The target is a DUF1844 domain-containing protein from Pseudomonadota.

Target sequence: MPEIESGTRARIAKFLPKALESAIASYQLFSEQNPEQNSVEFKKHQDACKVGIAHIELLVKLAKRTTSTDAKSDNKRSEKEILGLMETAQEEIEGYKNMAGI

Starting minibinder sequence: RRRRRRLRRRLRRLLRQAASLQAQAEAPLERVERALDNDDDEYPLFDDGDGIDAELSSLFSLVQKAHEVWDRAVEAAVELRRAQ

Predicted starting complex, target first:
Amino acid sequence: MPEIESGTRARIAKFLPKALESAIASYQLFSEQNPEQNSVEFKKHQDACKVGIAHIELLVKLAKRTTSTDAKSDNKRSEKEILGLMETAQEEIEGYKNMAGI
Amino acid sequence: RRRRRRLRRRLRRLLRQAASLQAQAEAPLERVERALDNDDDEYPLFDDGDGIDAELSSLFSLVQKAHEVWDRAVEAAVELRRAQ
């Protein structure tokens, strides 16, 4: 596995678990703020949530391209954690799209 | 008072920066996806050795920067809440 491509993927794989966990948790914290009832404050909150969701989506897309797709066996602990975080992230993304009317 | 307004401006700026970095990442992401999706070797001109590694590294750099900006945006939002 000693390849230049392998080195970059390893760096990404090391970055992703913390980044995904942090992005999900911070989005949840941000989105849990009770939005104002007037339409202007609600829109501002939704625009900010959109940026947070887009950030999570970007992390998921990166994970899809750097996490082994063959992956029956190797380095399963780290990859399994990433895959679980991706699943949680997809749930947040779906929830946002449903609330925003996709 | 004046701190809240400054924090709101900072938050908007950081959110715009994050969105800009997200948008900048779309092209390298697409190129990586295309290079990885292309299983046929009908065209060996595809430079998946050097080209894909460079695009992946560029994508990673943009994603890292976007992550830092998002973190700072969240910090600003938390400070806004406390400044009520």

All structures and binding outcomes described here came from computational prediction, and none was measured.

## Variant 1: F60L, A66V, A77S

The starting design served as the template, the best design so far. Its second helix received three replacements: F60L, A66V and A77S. Phe60 had rested against the target's Arg11, Ile12 and Phe15, Ala66 had grazed His55, and Ala77 had met Phe30.

Predicted binding was essentially unchanged, so the template stayed. Leu60 kept the same partners, Val66 reached the target's His55, and Ser77 added a hydrogen bond to its Gln33. Leucine apparently covered the hydrophobic patch adequately without a ring.

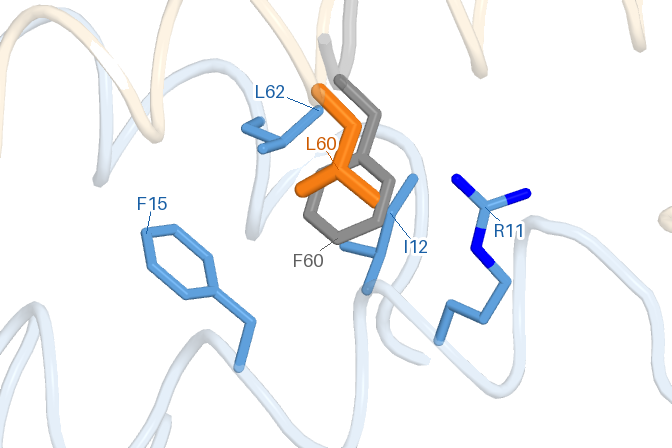
F60L beside the target's Arg11, Ile12, Phe15 and Leu62, with the old side chain gray, the new one orange and target residues blue. In every panel, a dashed line is a polar contact in that particular model; the discussion ignores those that don't recur across predictions.

## Variant 2: A18F, L59D, H67M

Before A18F, L59D and H67M, the binder's Ala18 had brushed the target's Val51, and Leu59 had leaned on Leu62. Binder His67 had touched the target's Phe15 and Ala19 and hydrogen-bonded to His55.

Predicted affinity declined sharply. Phe18 reached the target's Val51 and His55, but Met67 lost His55 and Asp59 found no lasting partner. Placing a carboxylate beside a hydrophobic leucine may have been costly, though no replacement was tested alone.

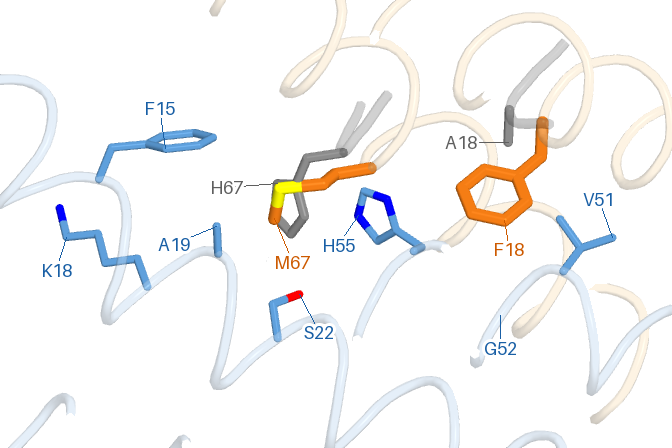
H67M and A18F near the target's Phe15, Ala19, Val51 and His55.

## Variant 3: L15F, H67L, V74P

This variant combined L15F, H67L and V74P. Binder Leu15 had touched the target's Ala48 and Val51, His67 had bonded to His55, and Val74 had sat against Ser26.

Modelled affinity fell far below the template's, and the binder moved on the target. Phe15 now met the target's Phe30 and Ala48, Leu67 lay against Ala19, Ser22, Ala23 and His55, and Pro74 touched Leu29. Proline lacks the backbone hydrogen a helix needs, making V74P a plausible suspect.

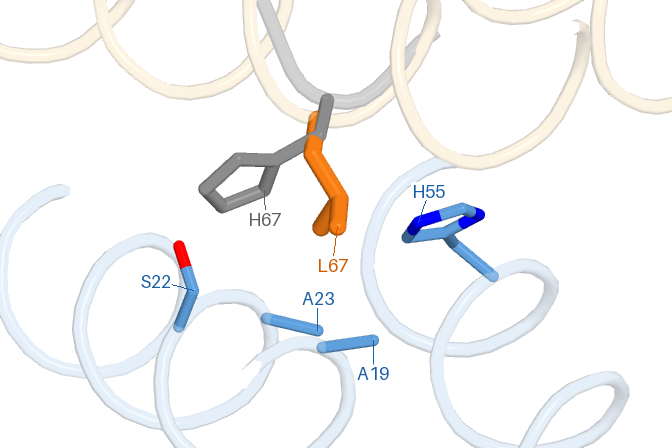
H67L near the target's Ala19, Ser22, Ala23 and His55, with the old binder overlaid on the new pose.

## Variant 4: L15V, D53N, E79Q

The replacements were L15V, D53N and E79Q. Binder Leu15 had contacted the target's Ala48 and Val51, Asp53 had hydrogen-bonded to Thr8, and Glu79 had no regular partner.

In the model, binding appeared enhanced, and this variant became the template. Val15 kept both contacts, Asn53 bonded to the backbone of the target's Glu3 and Glu5, and Gln79 remained unengaged. Binder Arg12 also gained a salt bridge to the target's Glu41. Removing a negative charge near the target's Glu3 and Glu5 may have helped, but the credit could not be divided.

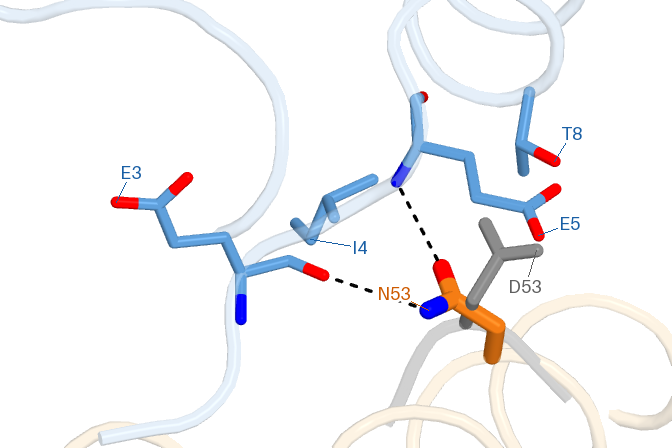
D53N beside the target's Glu3, Ile4, Glu5 and Thr8.

## Variant 5: E33D, V74L

E33D shortened a first-helix glutamate that lay along the target's Arg65 and formed a salt bridge with it. V74L enlarged the valine facing the target's Ser26.

This variant was predicted to bind less strongly. Asp33 kept only the salt bridge, while Leu74 reached the target's Phe30. Binder Trp70 lost Phe30, and binder Asp37 lost its bridge to Arg65. The leucine may have crowded out a useful tryptophan contact.

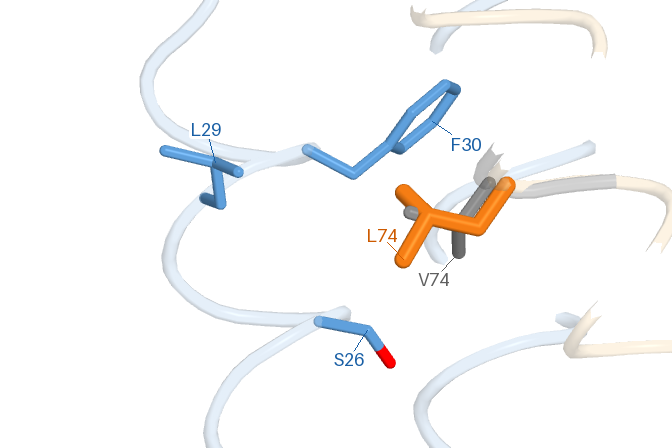
V74L with the target's Ser26, Leu29 and Phe30.

## Variant 6: L11A, E33D, V74L

E33D and V74L, at the positions facing the target's Arg65 and Ser26, were joined by L11A. Binder Leu11 had only skimmed the target's Phe30.

I'd call this a predicted loser against the template. Ala11 made no lasting contact, Asp33 and Leu74 behaved as before, and binder Asp37 again lost its bridge to the target's Arg65. The repeated decline pointed to the shared pair without separating them.

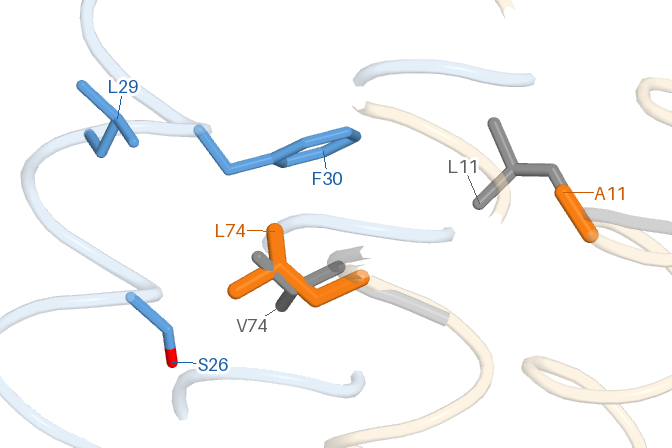
V74L and L11A around the target's Ser26, Leu29 and Phe30.

## Variant 7: I52V, F60Q

I52V trimmed an isoleucine touching the target's Pro2. F60Q put an amide in place of the ring lying on the target's Arg11, Ile12 and Phe15.

The prediction showed no real change, and the template stayed. Val52 only grazed the target's Pro2 and Ile4, and Gln60 retained just Phe15. As with F60L, the aromatic ring seemed dispensable.

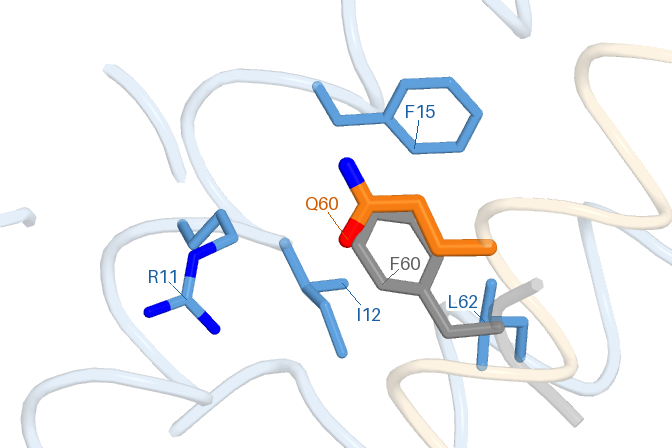
F60Q near the target's Arg11, Ile12, Phe15 and Leu62.

## Variant 8: E33Y, A66F

E33Y and A66F introduced two aromatic side chains. Binder Glu33 had paired with the target's Arg65, and Ala66 had scarcely reached His55.

Predicted affinity improved, making this the new template. Tyr33 lay against the target's Lys61 and Arg65, while Phe66 covered Val51 and His55. Binder Gln22 moved its hydrogen bonding from the target's Val51 backbone to the Ala54 backbone and His55. Either ring could have helped by burying more surface; at position 66, phenylalanine spanned a gap to the target's Val51 that valine had not.

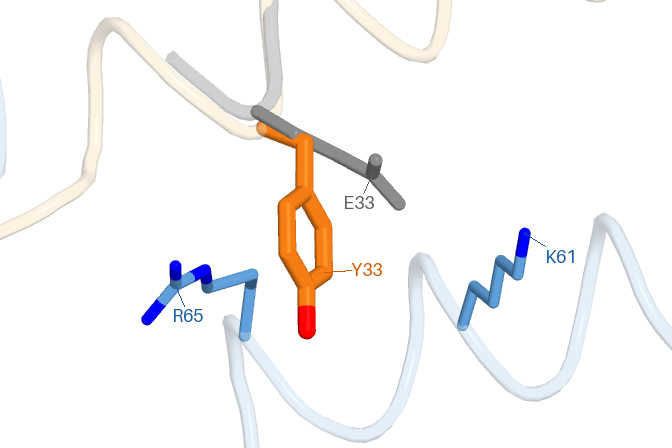
E33Y with the target's Lys61 and Arg65, the old binder superimposed on the new pose.

## Variant 9: A19R, A77F

A19R and A77F enlarged two binder alanines. Ala19 had faced the target's Val51, and Ala77 its Phe30 and Gln33.

Relative to the template, computed affinity decreased. Arg19 still touched the target's Val51 and Phe77 additionally reached His45, but the binder shifted and its Gln22 lost the bonds to Ala54 and His55. One or both sites probably lacked room for a large side chain.

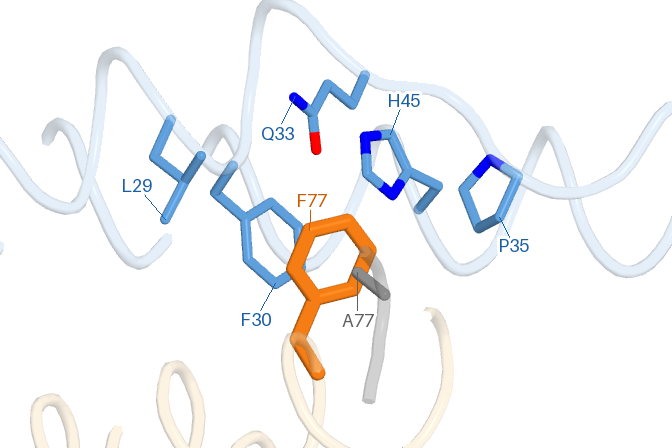
A77F among the target's Leu29, Phe30, Gln33, Pro35 and His45.

## Variant 10: R12Q, Y33S

R12Q neutralized an arginine that bridged to the target's Glu41 but also pressed against the like-charged Lys44. Y33S removed the ring lying on the target's Lys61 and Arg65.

These replacements appeared to leave modelled binding unaffected, and were not kept. Gln12 disengaged, and Ser33 hardly reached the target's Arg65. The binder arginine's attraction and repulsion may have cancelled, and the tyrosine looked unnecessary.

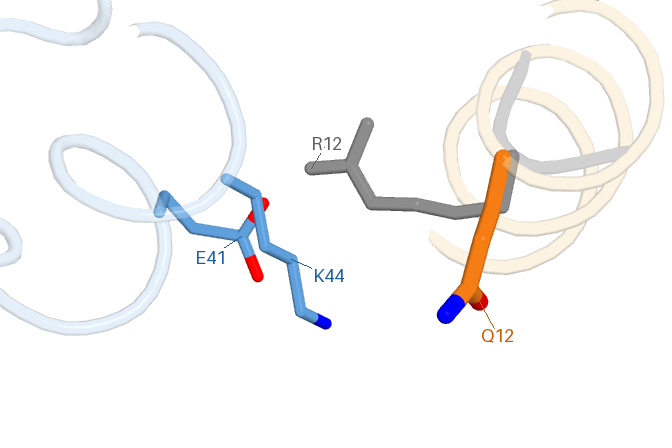
R12Q opposite the target's Glu41 and Lys44.

## Variant 11: R12Q, F66A

R12Q, at the position facing the target's Glu41 and Lys44, was paired with F66A. Binder Phe66 had covered the target's Val51 and His55.

This variant was expected to bind more weakly than the template. Gln12 touched the target's Lys44, Ala66 just brushed His55, and the binder shifted, returning its Gln22 to the target's Val51 backbone. Since R12Q had been tolerated in variant 10, losing the ring at position 66 was the likelier cause.

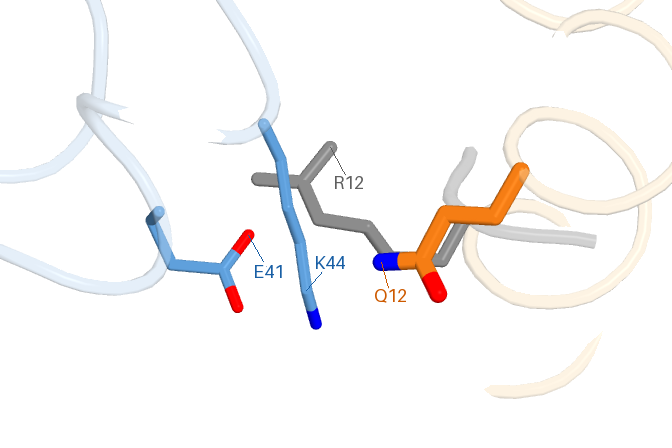
R12Q in this variant, with the target's Glu41 and Lys44.

## Variant 12: Y33S, R81Q

Y33S again removed the ring against the target's Lys61 and Arg65. R81Q replaced an arginine that bonded to the target's Asn34 backbone and formed a salt bridge with Glu36.

I'd call this neutral for predicted binding, so the template stayed. Gln81 kept the backbone bond without the bridge, and Ser33 made only slight contact with the target's Arg65. A second harmless loss of binder Tyr33 suggested that Phe66 explained most of variant 8's gain.

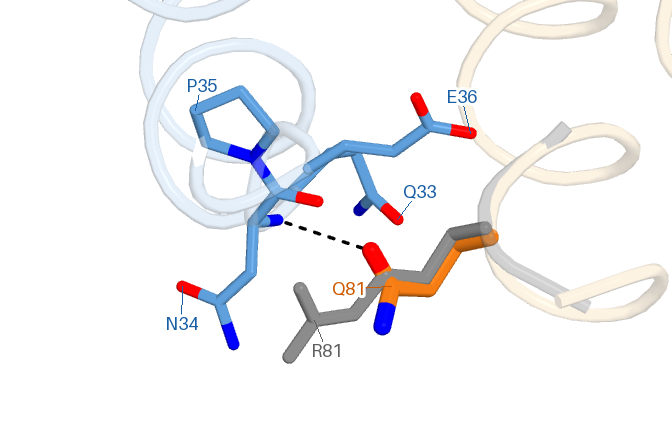
R81Q beside the target's Gln33, Asn34, Pro35 and Glu36.

## Variant 13: L36E, F66V

The replacements were L36E and F66V. Binder Leu36 had nestled among the target's Glu5, Thr8, Arg9 and Arg65, with a backbone hydrogen bond to Arg9. Phe66 had spanned the target's Val51 and His55.

The prediction was a large regression from the template. Glu36 gained a salt bridge to the target's Arg65 but lost its other partners, and Val66 no longer reached Val51. An exposed charge pair probably could not repay the packing lost at both sites.

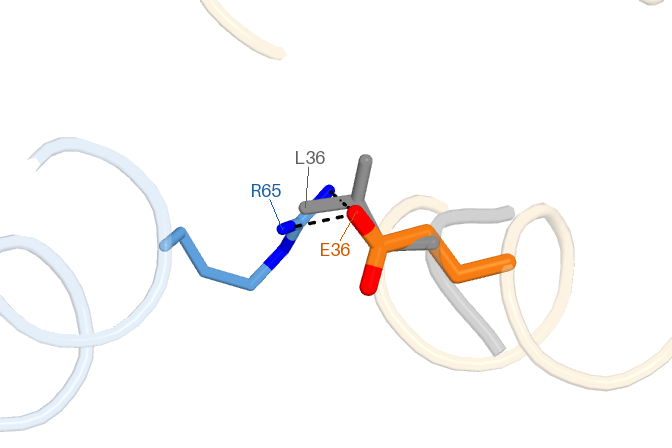
L36E and the target's Arg65, with the old binder overlaid on the new pose.

## Variant 14: L29I, H67E

Before L29I and H67E, binder Leu29 had touched the target's Leu58, Lys61 and Leu62. His67 had contacted the target's Ala19 and hydrogen-bonded to His55.

Predicted affinity held steady, and the template was retained. Ile29 kept both target leucines, while Glu67 merely grazed the target's Ser22. The histidine's bond therefore seemed expendable here, which cast doubt on its loss as the explanation for variants 2 and 3.

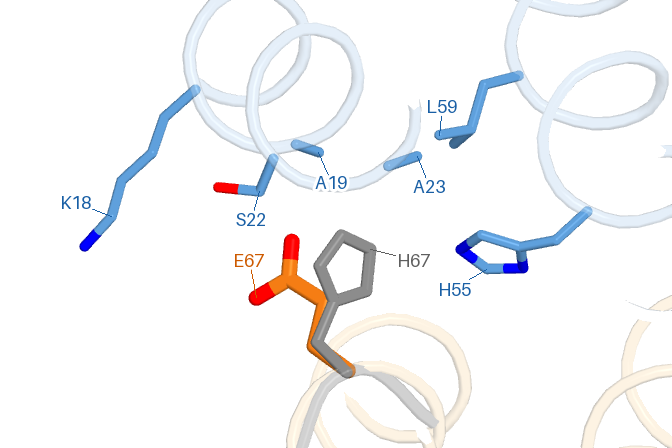
H67E near the target's Ala19, Ser22, Ala23 and His55.

## Variant 15: A19P, F60W, D71S

This variant carried A19P, F60W and D71S. Binder Ala19 had met the target's Val51, Phe60 had rested on Arg11, Ile12 and Phe15, and Asp71 had skimmed Ser26.

Computed affinity dropped steeply, and the binder sat differently. Pro19 and Ser71 had no stable partners, Trp60 kept the target's Ile12 and Phe15, and binder Arg12 lost its bridge to Glu41. Proline probably distorted the first helix, although the bulkier tryptophan may have contributed.

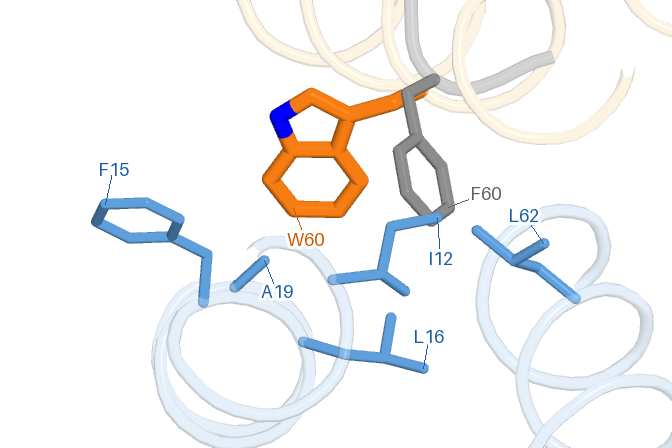
F60W near the target's Ile12, Phe15 and Leu62, with the old binder superimposed on the new pose.

## Variant 16: D37N, L56I

D37N neutralized a loop aspartate that formed a salt bridge with the target's Arg65. L56I reshaped a leucine lying against the target's Arg11 and Ile12.

Binding appeared unaffected in the model, and neither replacement was kept. Asn37 still touched the target's Arg65, while Ile56 retained both partners and added Thr8. The bridge apparently contributed little, weakening it as an explanation for variants 5 and 6.

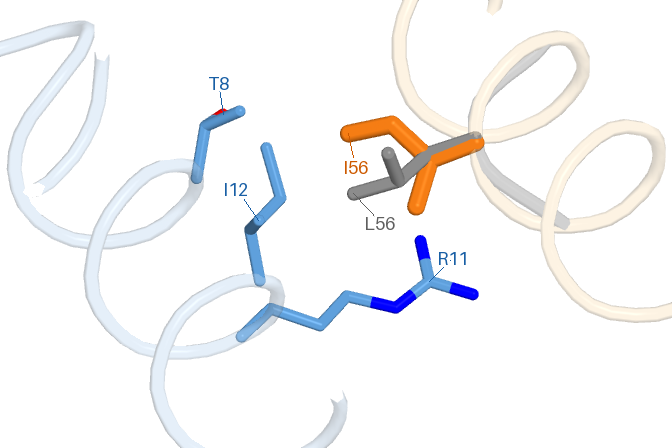
L56I with the target's Thr8, Arg11 and Ile12.

## Variant 17: L29W, H67Q

L29W enlarged the leucine against the target's Leu58, Lys61 and Leu62. H67Q replaced the histidine touching its Ala19 and His55.

This variant was predicted to bind about as strongly as the template, which stayed. Trp29 contacted the target's Leu58 and Lys61 and bonded to the Leu58 backbone. Gln67 turned toward the target's Ser22, bonding to Ser26 and the Ala23 backbone. The new hydrogen bonds may simply have offset the contacts lost.

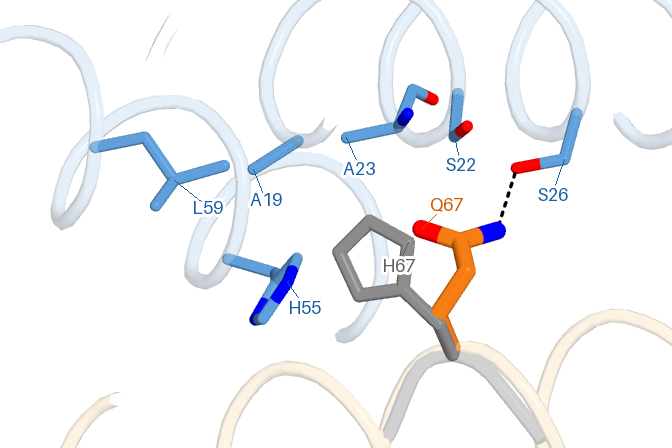
H67Q among the target's Ala19, Ser22, Ala23, Ser26 and His55.

## Variant 18: R8N, V15W, D71H

The replacements were R8N, V15W and D71H. Binder Arg8 had bridged to the target's Glu41, Val15 had touched Ala48, and Asp71 had brushed Ser26.

I'd call this a loser for predicted binding. Trp15 added the target's Val51 and His71 bonded to Ser22, but the binder shifted and both its Asn8 and Arg12 lacked bridges to Glu41. As with L15F, a large ring at position 15 may have displaced the helix, though neither was tested alone.

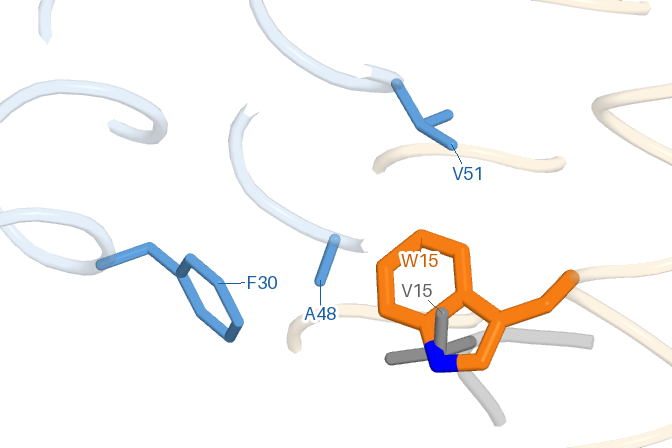
V15W near the target's Phe30, Ala48 and Val51.

## What the predictions favor

The best design was variant 8, carrying L15V, D53N, E79Q, E33Y and A66F, with a confidently predicted interface.

Final sequence: RRRRRRLRRRLRRLVRQAASLQAQAEAPLERVYRALDNDDDEYPLFDDGDGINAELSSLFSLVQKFHEVWDRAVEAAVQLRRAQ

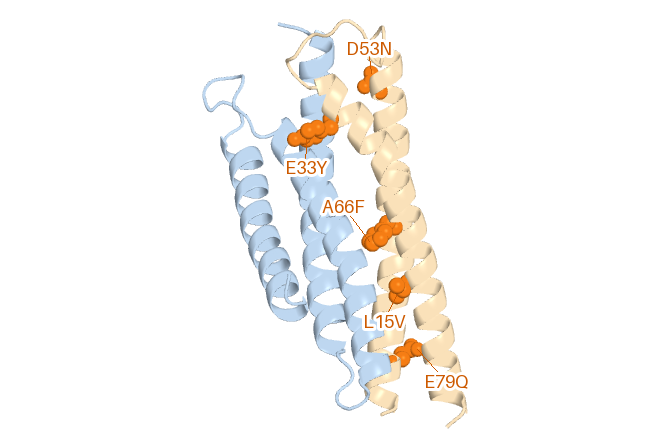
The final complex, with the target pale blue, the binder pale orange and side chains that differ from the start as orange spheres.

The predictions favored two intact helices presenting well-fitted hydrophobic side chains. The clearest preference was for phenylalanine at binder position 66, across the target's Val51 and His55. Leucines at binder positions 36 and 59, facing the target's Arg9 and Arg65 and its Leu62 respectively, seemed worth keeping, though the evidence came from combined replacements. Binder Gln22, bonding to the target's Ala54 and His55, and Trp70, against its Ser26, Phe30 and Val51, were prominent but never replaced.

Modest side chains were favored at binder positions 15, 19, 74 and 77, facing the target's Ala48, Val51 and the Phe30 region. Neutral asparagine at position 53 accompanied a gain. Binder positions 29 and 56 accepted other hydrophobic residues, 33, 60 and 67 tolerated polar ones, and the salt bridges from 12, 37 and 81 each appeared dispensable.

The predictions argued against prolines within the helices, acidic residues in place of contacting leucines, and extra bulk where a small residue already fitted.